# Substitutions in a minibinder against a cyanobacterial Hfq-related protein

The target is an Hfq-related RNA-binding protein from Cyanophyceae.

Target sequence: MAEITIAIGNNKGKSSTSNEQMSELDVNLPSTRQTQGSIKDKIEVSIKLLTGDVFVGRIVWQDPECLFFTDANERKTLISRRAIAYIQYQ

Starting binder sequence: PSEEEVRRKMREAERVVKGLPPSDQRLFKMFLLRPYRTAFELGYLEYFGEAIPESLEAIREQSPGLYEKLKKVFS

In silico complex, binder last:
């Protein structure tokens, strides 16, 4: 299925089809559903950033570009998805 | 709160914010409007409704005036 031919896949020679599709959250992705479930159930998670920093707490909400996060001390952090290495659900 | 209540309050909040400085509009978009639209698409508005107080606290840290106006809407 290549009807979104230009938007995904090989971006050589197709500037309008670059893989820069970060503006919308795909509700069909298992990862999107898992994140939403963790928000609903207030699941504790660990988020490791590419910098090596680790945040432990829960995800308050998500949008296409960020996760809003709170730790045990109620410190709020808006975390860019691009900065995340991985999320570990507890 | 119910999904209908969350939608209604978000519409009122948008009206309140429309005439405010761009910095306040950006805070509203960042901490309320974008996550609201995401929760709307995912079908989880009532859970976003439970998170609104935490977004308002983040807004208060950067714009107490905007916080006071939005608190009245979401009270």
């Amino acid at each position: 299925m290549a009807e979104i031919t230009i938007a995904i896949g090989n971006n050589k020679g197709k500037s309008s089809t670059s893989n820069e599709q970060m503006s919308e959250l795909d509700v069909n992705l298992p990862s999107t559903r898992q994140t939403q479930g963790s928000i609903k159930d207030k699941i504790e998670v660990s988020i490791k950033l590419l910098t090596g920093d680790v945040f432990v707490g829960r995800i308050v909400w998500q949008d296409p570009e960020c996760l809003f996060f709170t730790d045990a001390n109620e410190r709020k952090t808006l975390i860019s998805r691009r900065a995340i290495a991985y999320i570990q659900y507890q | 709160p119910s999904e209908e209540e969350v939608r209604r309050k978000m519409r009122e909040a948008e009206r309140v914010v429309k005439g405010l400085p761009p910095s306040d509009q950006r805070l509203f978009k960042m901490f309320l409007l974008r996550p609201y639209r995401t929760a709307f698409e995912l079908g989880y508005l009532e859970y976003f409704g439970e998170a609104i107080p935490e977004s308002l606290e983040a807004i208060r840290e950067q714009s107490p005036g905007l916080y006071e106006k939005l608190k009245k809407v979401f009270s």

Every structure and every effect on binding described here comes from computation, and none has been measured.

## 1. P35A+S55L

Q: The starting design is the first parent, the design a mutant has to beat. What happens with P35A+S55L, in its helices 2 and 3?

A: The mutant is far less likely to bind, by the model. In the parent, binder P35 rests against target W61, and binder S55 hydrogen-bonds to the same tryptophan. The mutant cannot be placed reliably, so its contacts are unknown. Alanine offers less surface than proline and leucine lacks serine's hydroxyl, so either could spoil the fit around W61.

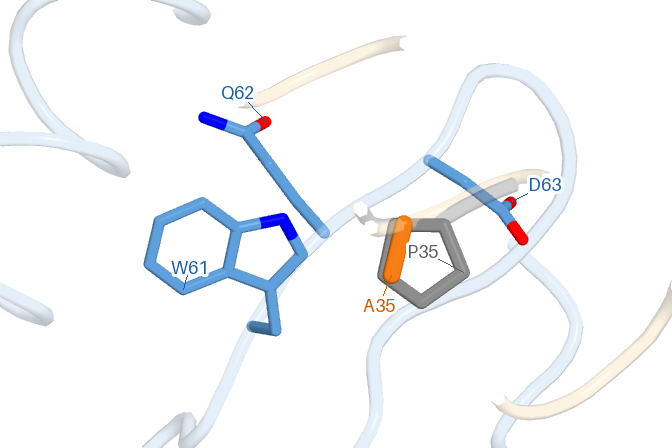
P35A is shown near target W61, Q62 and D63, with the old side chain gray, the new one orange and target residues blue. Throughout, dashed lines are the polar contacts of just the one model drawn; a bond that most other predictions lack is treated as absent in the text.

## 2. R34N+Y44L

Q: How does R34N+Y44L fare, with smaller side chains in helices 2 and 3?

A: It is expected to be a weaker binder, and the parent stays. Binder R34 forms a salt bridge with target D63, whereas neutral N34 only touches it. Binder L44 lies against target Q36, as the tyrosine did. This mutant alone cannot show which substitution is responsible.

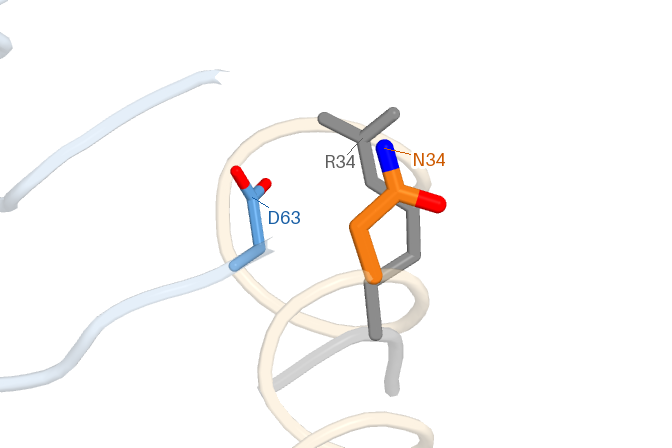
R34N is shown beside target D63.

## 3. R34D

Q: What does R34D, a charge reversal in helix 2, do?

A: The modelled interface deteriorates. The salt bridge to target D63 gives way to a close approach between negatively charged side chains. Repulsion between binder D34 and target D63 is the likely cost.

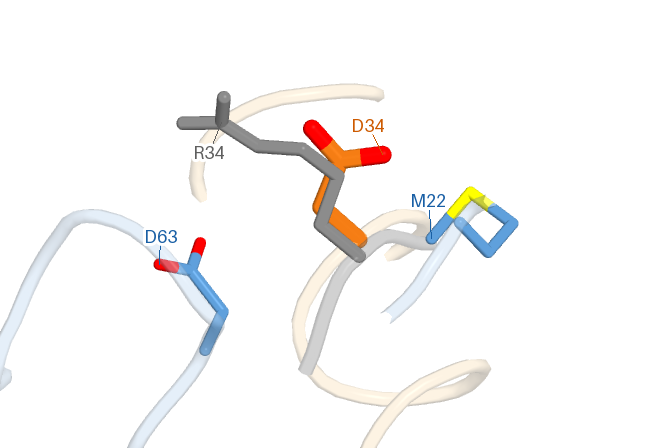
R34D is shown with target M22 and D63.

## 4. M30F+E54R

Q: What follows from M30F+E54R, which adds a ring to helix 2 and reverses a charge in helix 3?

A: The pair is predicted to be very harmful. In the parent, binder M30 touches target L78, while binder E54 pairs with target R58 and lies against V60 and K76. No dependable bound structure emerges for the mutant. An arginine facing target R58 and K76 would plausibly be repelled, although the rigid phenylalanine may also contribute.

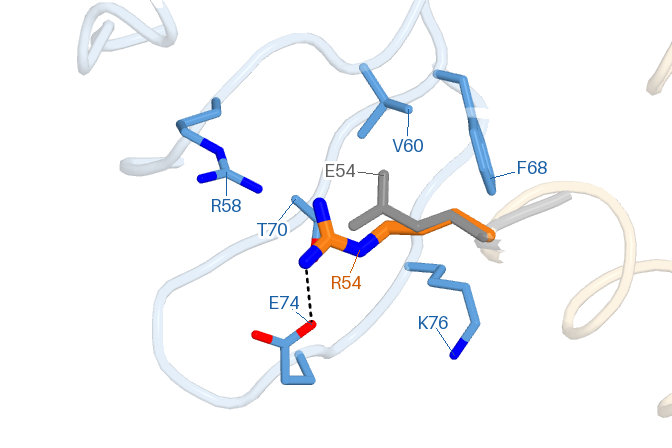
E54R is shown among target R58, V60, F68, T70, E74 and K76.

## 5. R34N

Q: What does R34N do by itself?

A: It is predicted to be harmless, but brings no gain and is not kept. Binder N34 stays in contact with target D63 without forming a salt bridge. The bridge therefore seems dispensable, which suggests that R34D suffers from its added negative charge and casts suspicion on Y44L in mutant 2.

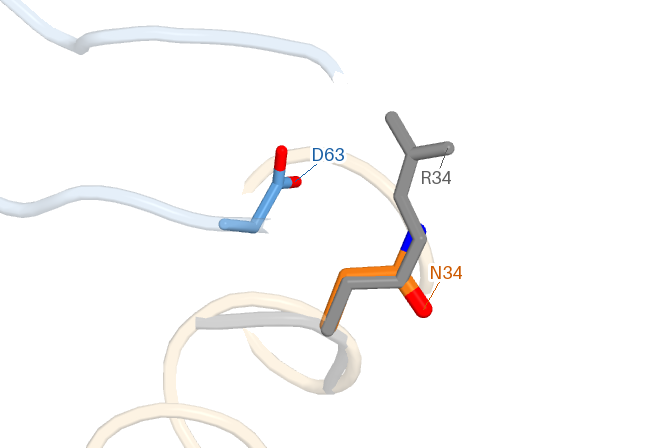
R34N is shown beside target D63, with the old binder laid onto the new pose.

## 6. E54K

Q: How does the design respond to E54K in helix 3?

A: It is less likely to bind, by the model. Binder K54 still touches target V60 and finds a salt bridge with target E74, but it puts a positive charge near target R58, the glutamate's former partner. The new pairing apparently cannot make up for turning that attraction into repulsion.

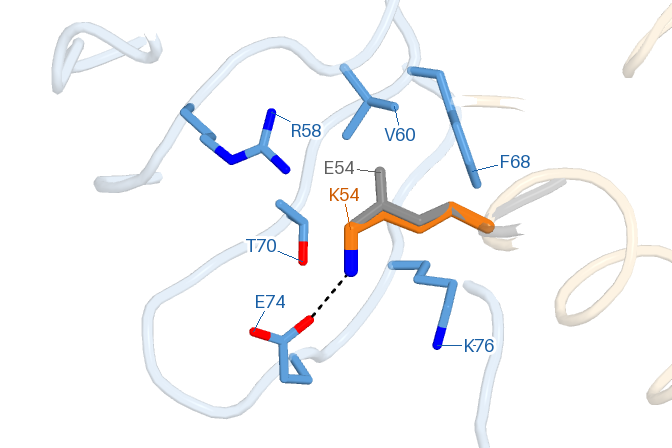
E54K is shown among target R58, V60, F68, T70, E74 and K76.

## 7. L42V

Q: What comes of L42V, an exchange of one hydrophobic side chain for another in helix 2?

A: The mutant is expected to be a weaker binder. Binder L42 nestles against target V27, T32 and Q36. Valine keeps V27 and Q36 and gains a backbone hydrogen bond to target R33, but no longer reaches T32. The shorter, beta-branched side chain probably fills this site less well.

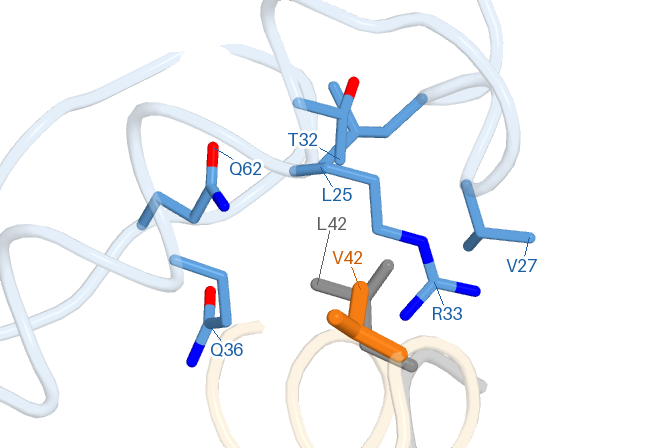
L42V is shown with target L25, V27, T32, R33, Q36 and Q62.

## 8. E54W+S55L

Q: What if neighbors in helix 3 become larger and more hydrophobic, through E54W+S55L?

A: The modelled interface deteriorates sharply. The substitutions remove the carboxylate that pairs with target R58 and the serine that hydrogen-bonds to target W61, and the model cannot settle on a placement for the mutant. Lost polar interactions and crowding are both plausible causes. Mutant 1 also carries S55L, but neither isolates it.

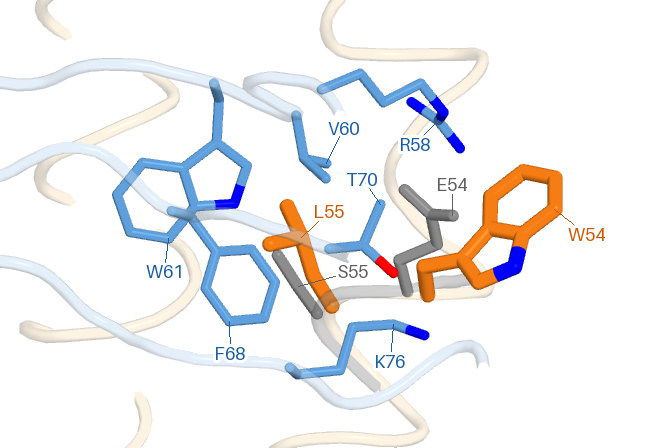
E54W+S55L is laid onto the earlier design's pose, near target R58, V60, W61, F68, T70 and K76.

## 9. R34Q+E41W

Q: What is the effect of R34Q+E41W, both in helix 2?

A: The mutant is expected to be a much weaker binder. Binder Q34 loses the salt bridge and only grazes target D63. Binder E41 brushes target E24, L25 and V27, while W41 makes just a glancing contact with V27. Since R34N gives up the same bridge at no predicted cost, these contacts do not explain so large a drop.

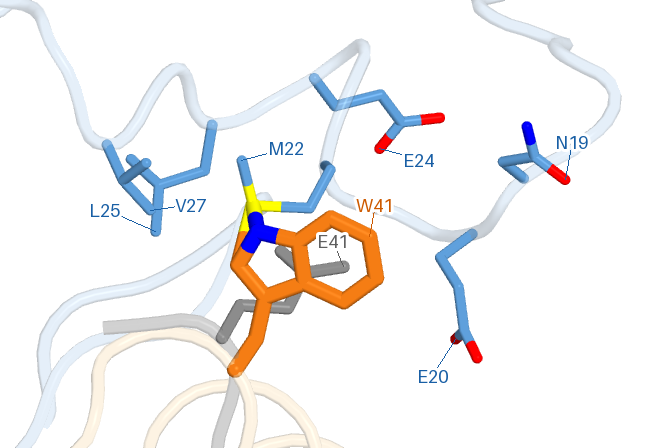
E41W is shown near target N19, E20, M22, E24, L25 and V27.

## 10. M30F+T38F

Q: How does helix 2 take the phenylalanines of M30F+T38F?

A: The pair is predicted to be harmful. Binder F38 keeps the threonine's contacts with target Q62 and D63 and spreads onto L25, V27, T32 and P64, while binder R34 gains a salt bridge with target E65. Binder F30, however, leaves target L78 and scarcely reaches W61. Losing L78 or accommodating the bulk of F38 may outweigh the gains, so a wider contact area is no guarantee of a better fit.

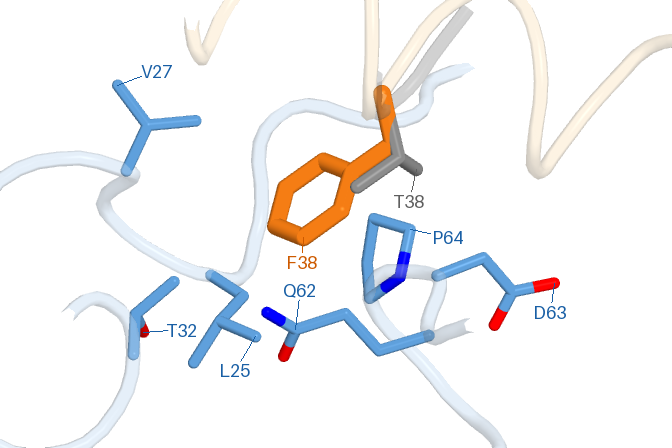
T38F is shown with target L25, V27, T32, Q62, D63 and P64.

## 11. F31L+L42Q

Q: Where does F31L+L42Q, in helix 2, leave the design?

A: It is far less likely to bind, by the model. Binder F31 lies across target W61, F68 and L78, whereas leucine reaches only W61. Binder Q42 retains target V27 and Q36 but loses T32. New salt bridges, from binder R34 to target E65 and binder E54 to target K76, do not compensate. Poorer hydrophobic packing at either or both positions is the likely cause.

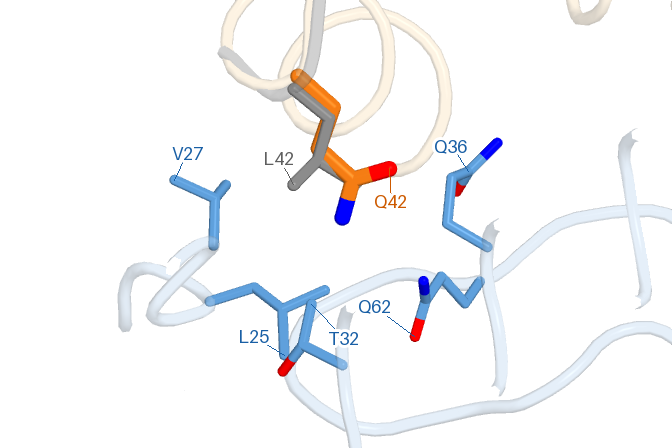
L42Q is shown with target L25, V27, T32, Q36 and Q62.

## 12. Y44L

Q: What does Y44L, in helix 3, do alone?

A: The modelled interface deteriorates, in line with mutant 2. Leucine touches target Q36 just as tyrosine does. Nearby, binder L42 loses target T32 while gaining contact with Q62 and a backbone hydrogen bond to Q36. These small rearrangements offer no clear explanation.

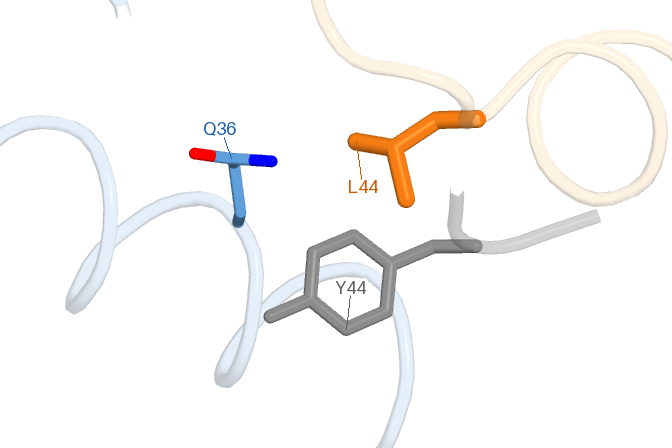
Y44L is shown beside target Q36.

## 13. Y44E

Q: And what about Y44E, which puts an acid at the same position?

A: The mutant is expected to be a stronger binder, and it becomes the parent. Binder E44 keeps the contact with target Q36 and also reaches target K40, forming a salt bridge. A negative charge seems to suit this part of the target helix. Binder L42 loses target T32 here too, so that loss alone is unlikely to explain the result for Y44L.

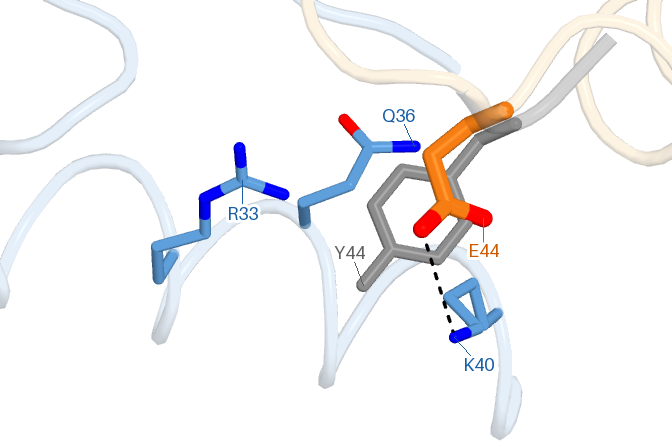
Y44E is shown with target R33, Q36 and K40.

## 14. E44Q+A51G

Q: How does the new parent respond to E44Q+A51G, both in helix 3?

A: The pair is predicted to be harmful and is dropped. Binder Q44 still touches target Q36 but loses both the contact and the salt bridge with K40. Binder position 51 only skims target V60 and W61, whether alanine or glycine. The lost charge may be to blame, but glycine also tends to destabilize helices, and the effects cannot be separated.

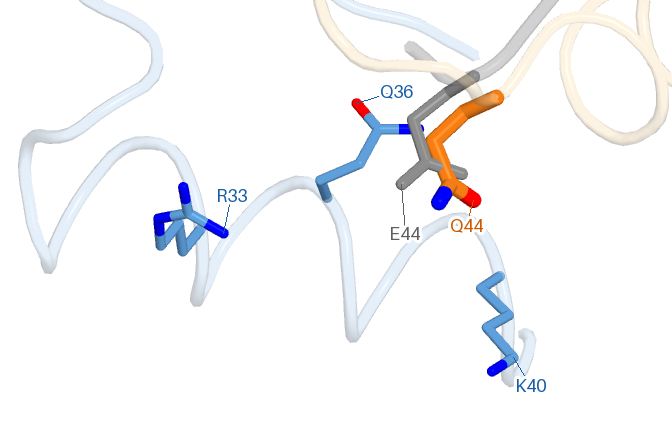
E44Q is shown with target R33, Q36 and K40.

## 15. P22E+Y47T

Q: What results from P22E+Y47T, in helices 2 and 3?

A: The mutant is more likely to bind, by the model, and both substitutions join Y44E in the parent. Binder Y47 touches target K40, while the smaller threonine sits against I39 as well. Binder position 22 has no lasting contact with the target before or after. Threonine may fit the target helix more closely, though P22E could act through overall charge or the binder's own fold. Binder E44 loses its contact and salt bridge with target K40, so this gain does not depend on that pairing.

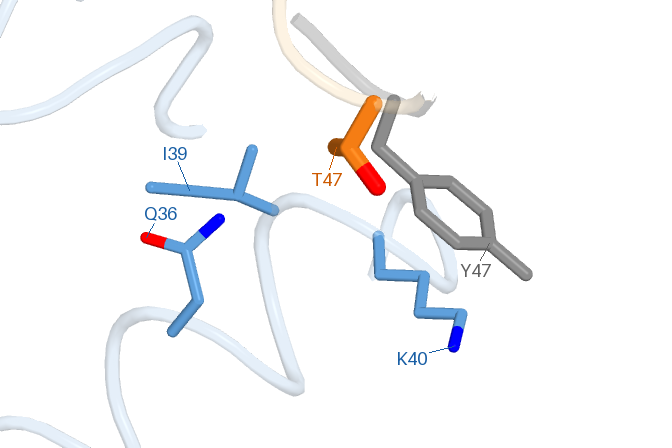
Y47T is shown with target Q36, I39 and K40.

## 16. E41D+E44R

Q: What happens with E41D+E44R, which shortens an acid in helix 2 and reverses a charge in helix 3?

A: The mutant is expected to be a weaker binder, so the parent stands. Binder E41 lightly brushes target L25 and V27, whereas D41 comes close to the like charge of target E24. Binder R44 keeps the contact with target Q36, but brings a positive charge toward a stretch bearing R33 and K40. Either electrostatic mismatch could account for the result.

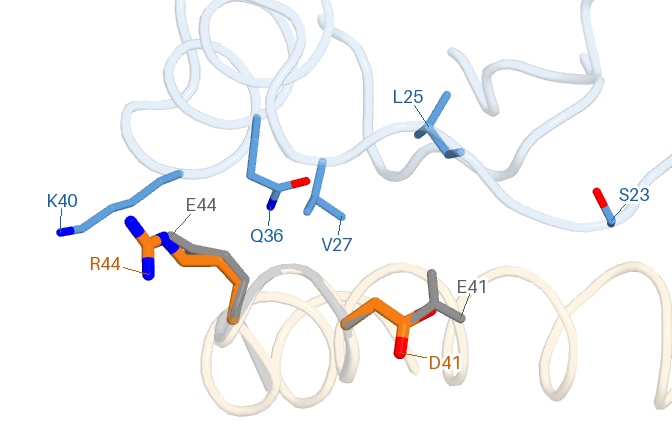
E41D+E44R is shown with target S23, L25, V27, Q36 and K40.

## 17. F31D+S55L

Q: What does F31D+S55L do, with an acid in helix 2 and a leucine in helix 3?

A: The modelled interface deteriorates, and neither substitution is kept. In this parent, binder F31 touches target F68 and L78, but aspartate keeps only F68. Binder L55 also meets F68, and the serine's hydrogen bond to target W61 is gone.

The binder shifts as a whole. Its P35 gains a backbone hydrogen bond to target W61 and a contact with F68, and its A39 meets W61. Meanwhile, binder E50 loses its salt bridge with target K42, and binder A58 leaves F68. A charge on a hydrophobic patch, extra bulk at position 55, or both may drive the move.

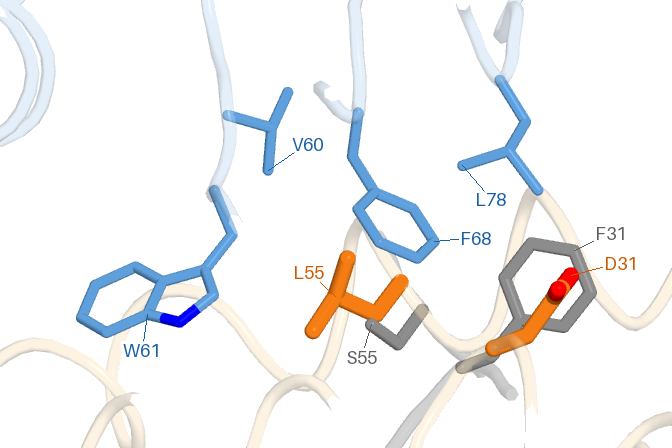
F31D+S55L is shown with target V60, W61, F68 and L78.

## What this target wants from a binder

The best design is mutant 15, which carries P22E+Y44E+Y47T. It is expected to be a much stronger binder than the starting design, and its interface is modelled with confidence.

Final binder sequence: PSEEEVRRKMREAERVVKGLPESDQRLFKMFLLRPYRTAFELGELETFGEAIPESLEAIREQSPGLYEKLKKVFS

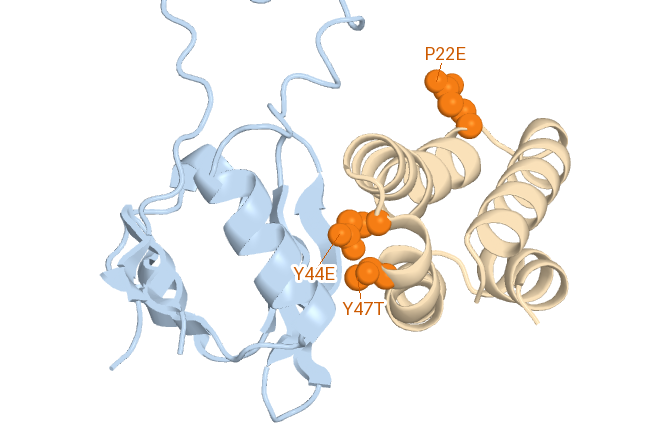
The final complex is shown with the target pale blue, the binder pale orange and the side chains that differ from the start as orange spheres.

The predictions favor hydrophobic cover for target W61, F68 and L78, supplied by binder M30, F31, P35, F48 and A58, with a small polar S55 hydrogen-bonding to W61. Leucine is preferred at binder position 42, against target V27, T32 and Q36, and binder T38 lies against target Q62 and D63. Support for most of these choices comes from paired substitutions or contacts alone.

Around that core, the model favors acids on helix 3. Binder E54 pairs with target R58, E50 with target K42 and E57 with target K76. Glutamate also does best at position 44, beside target Q36, even without a lasting salt bridge. A compact T47 against target I39 and K40 is favored in combination with E22. Binder position 34, facing target D63, accepts either arginine or asparagine.

The predictions argue against an acid at binder position 34, a positive charge at 54, valine at 42 and leucine at 44. Less directly, they disfavor giving up the ring at 31 or adding bulk at 30, 38, 41 or 55, since every mutant with such a substitution is predicted to bind less well than its parent.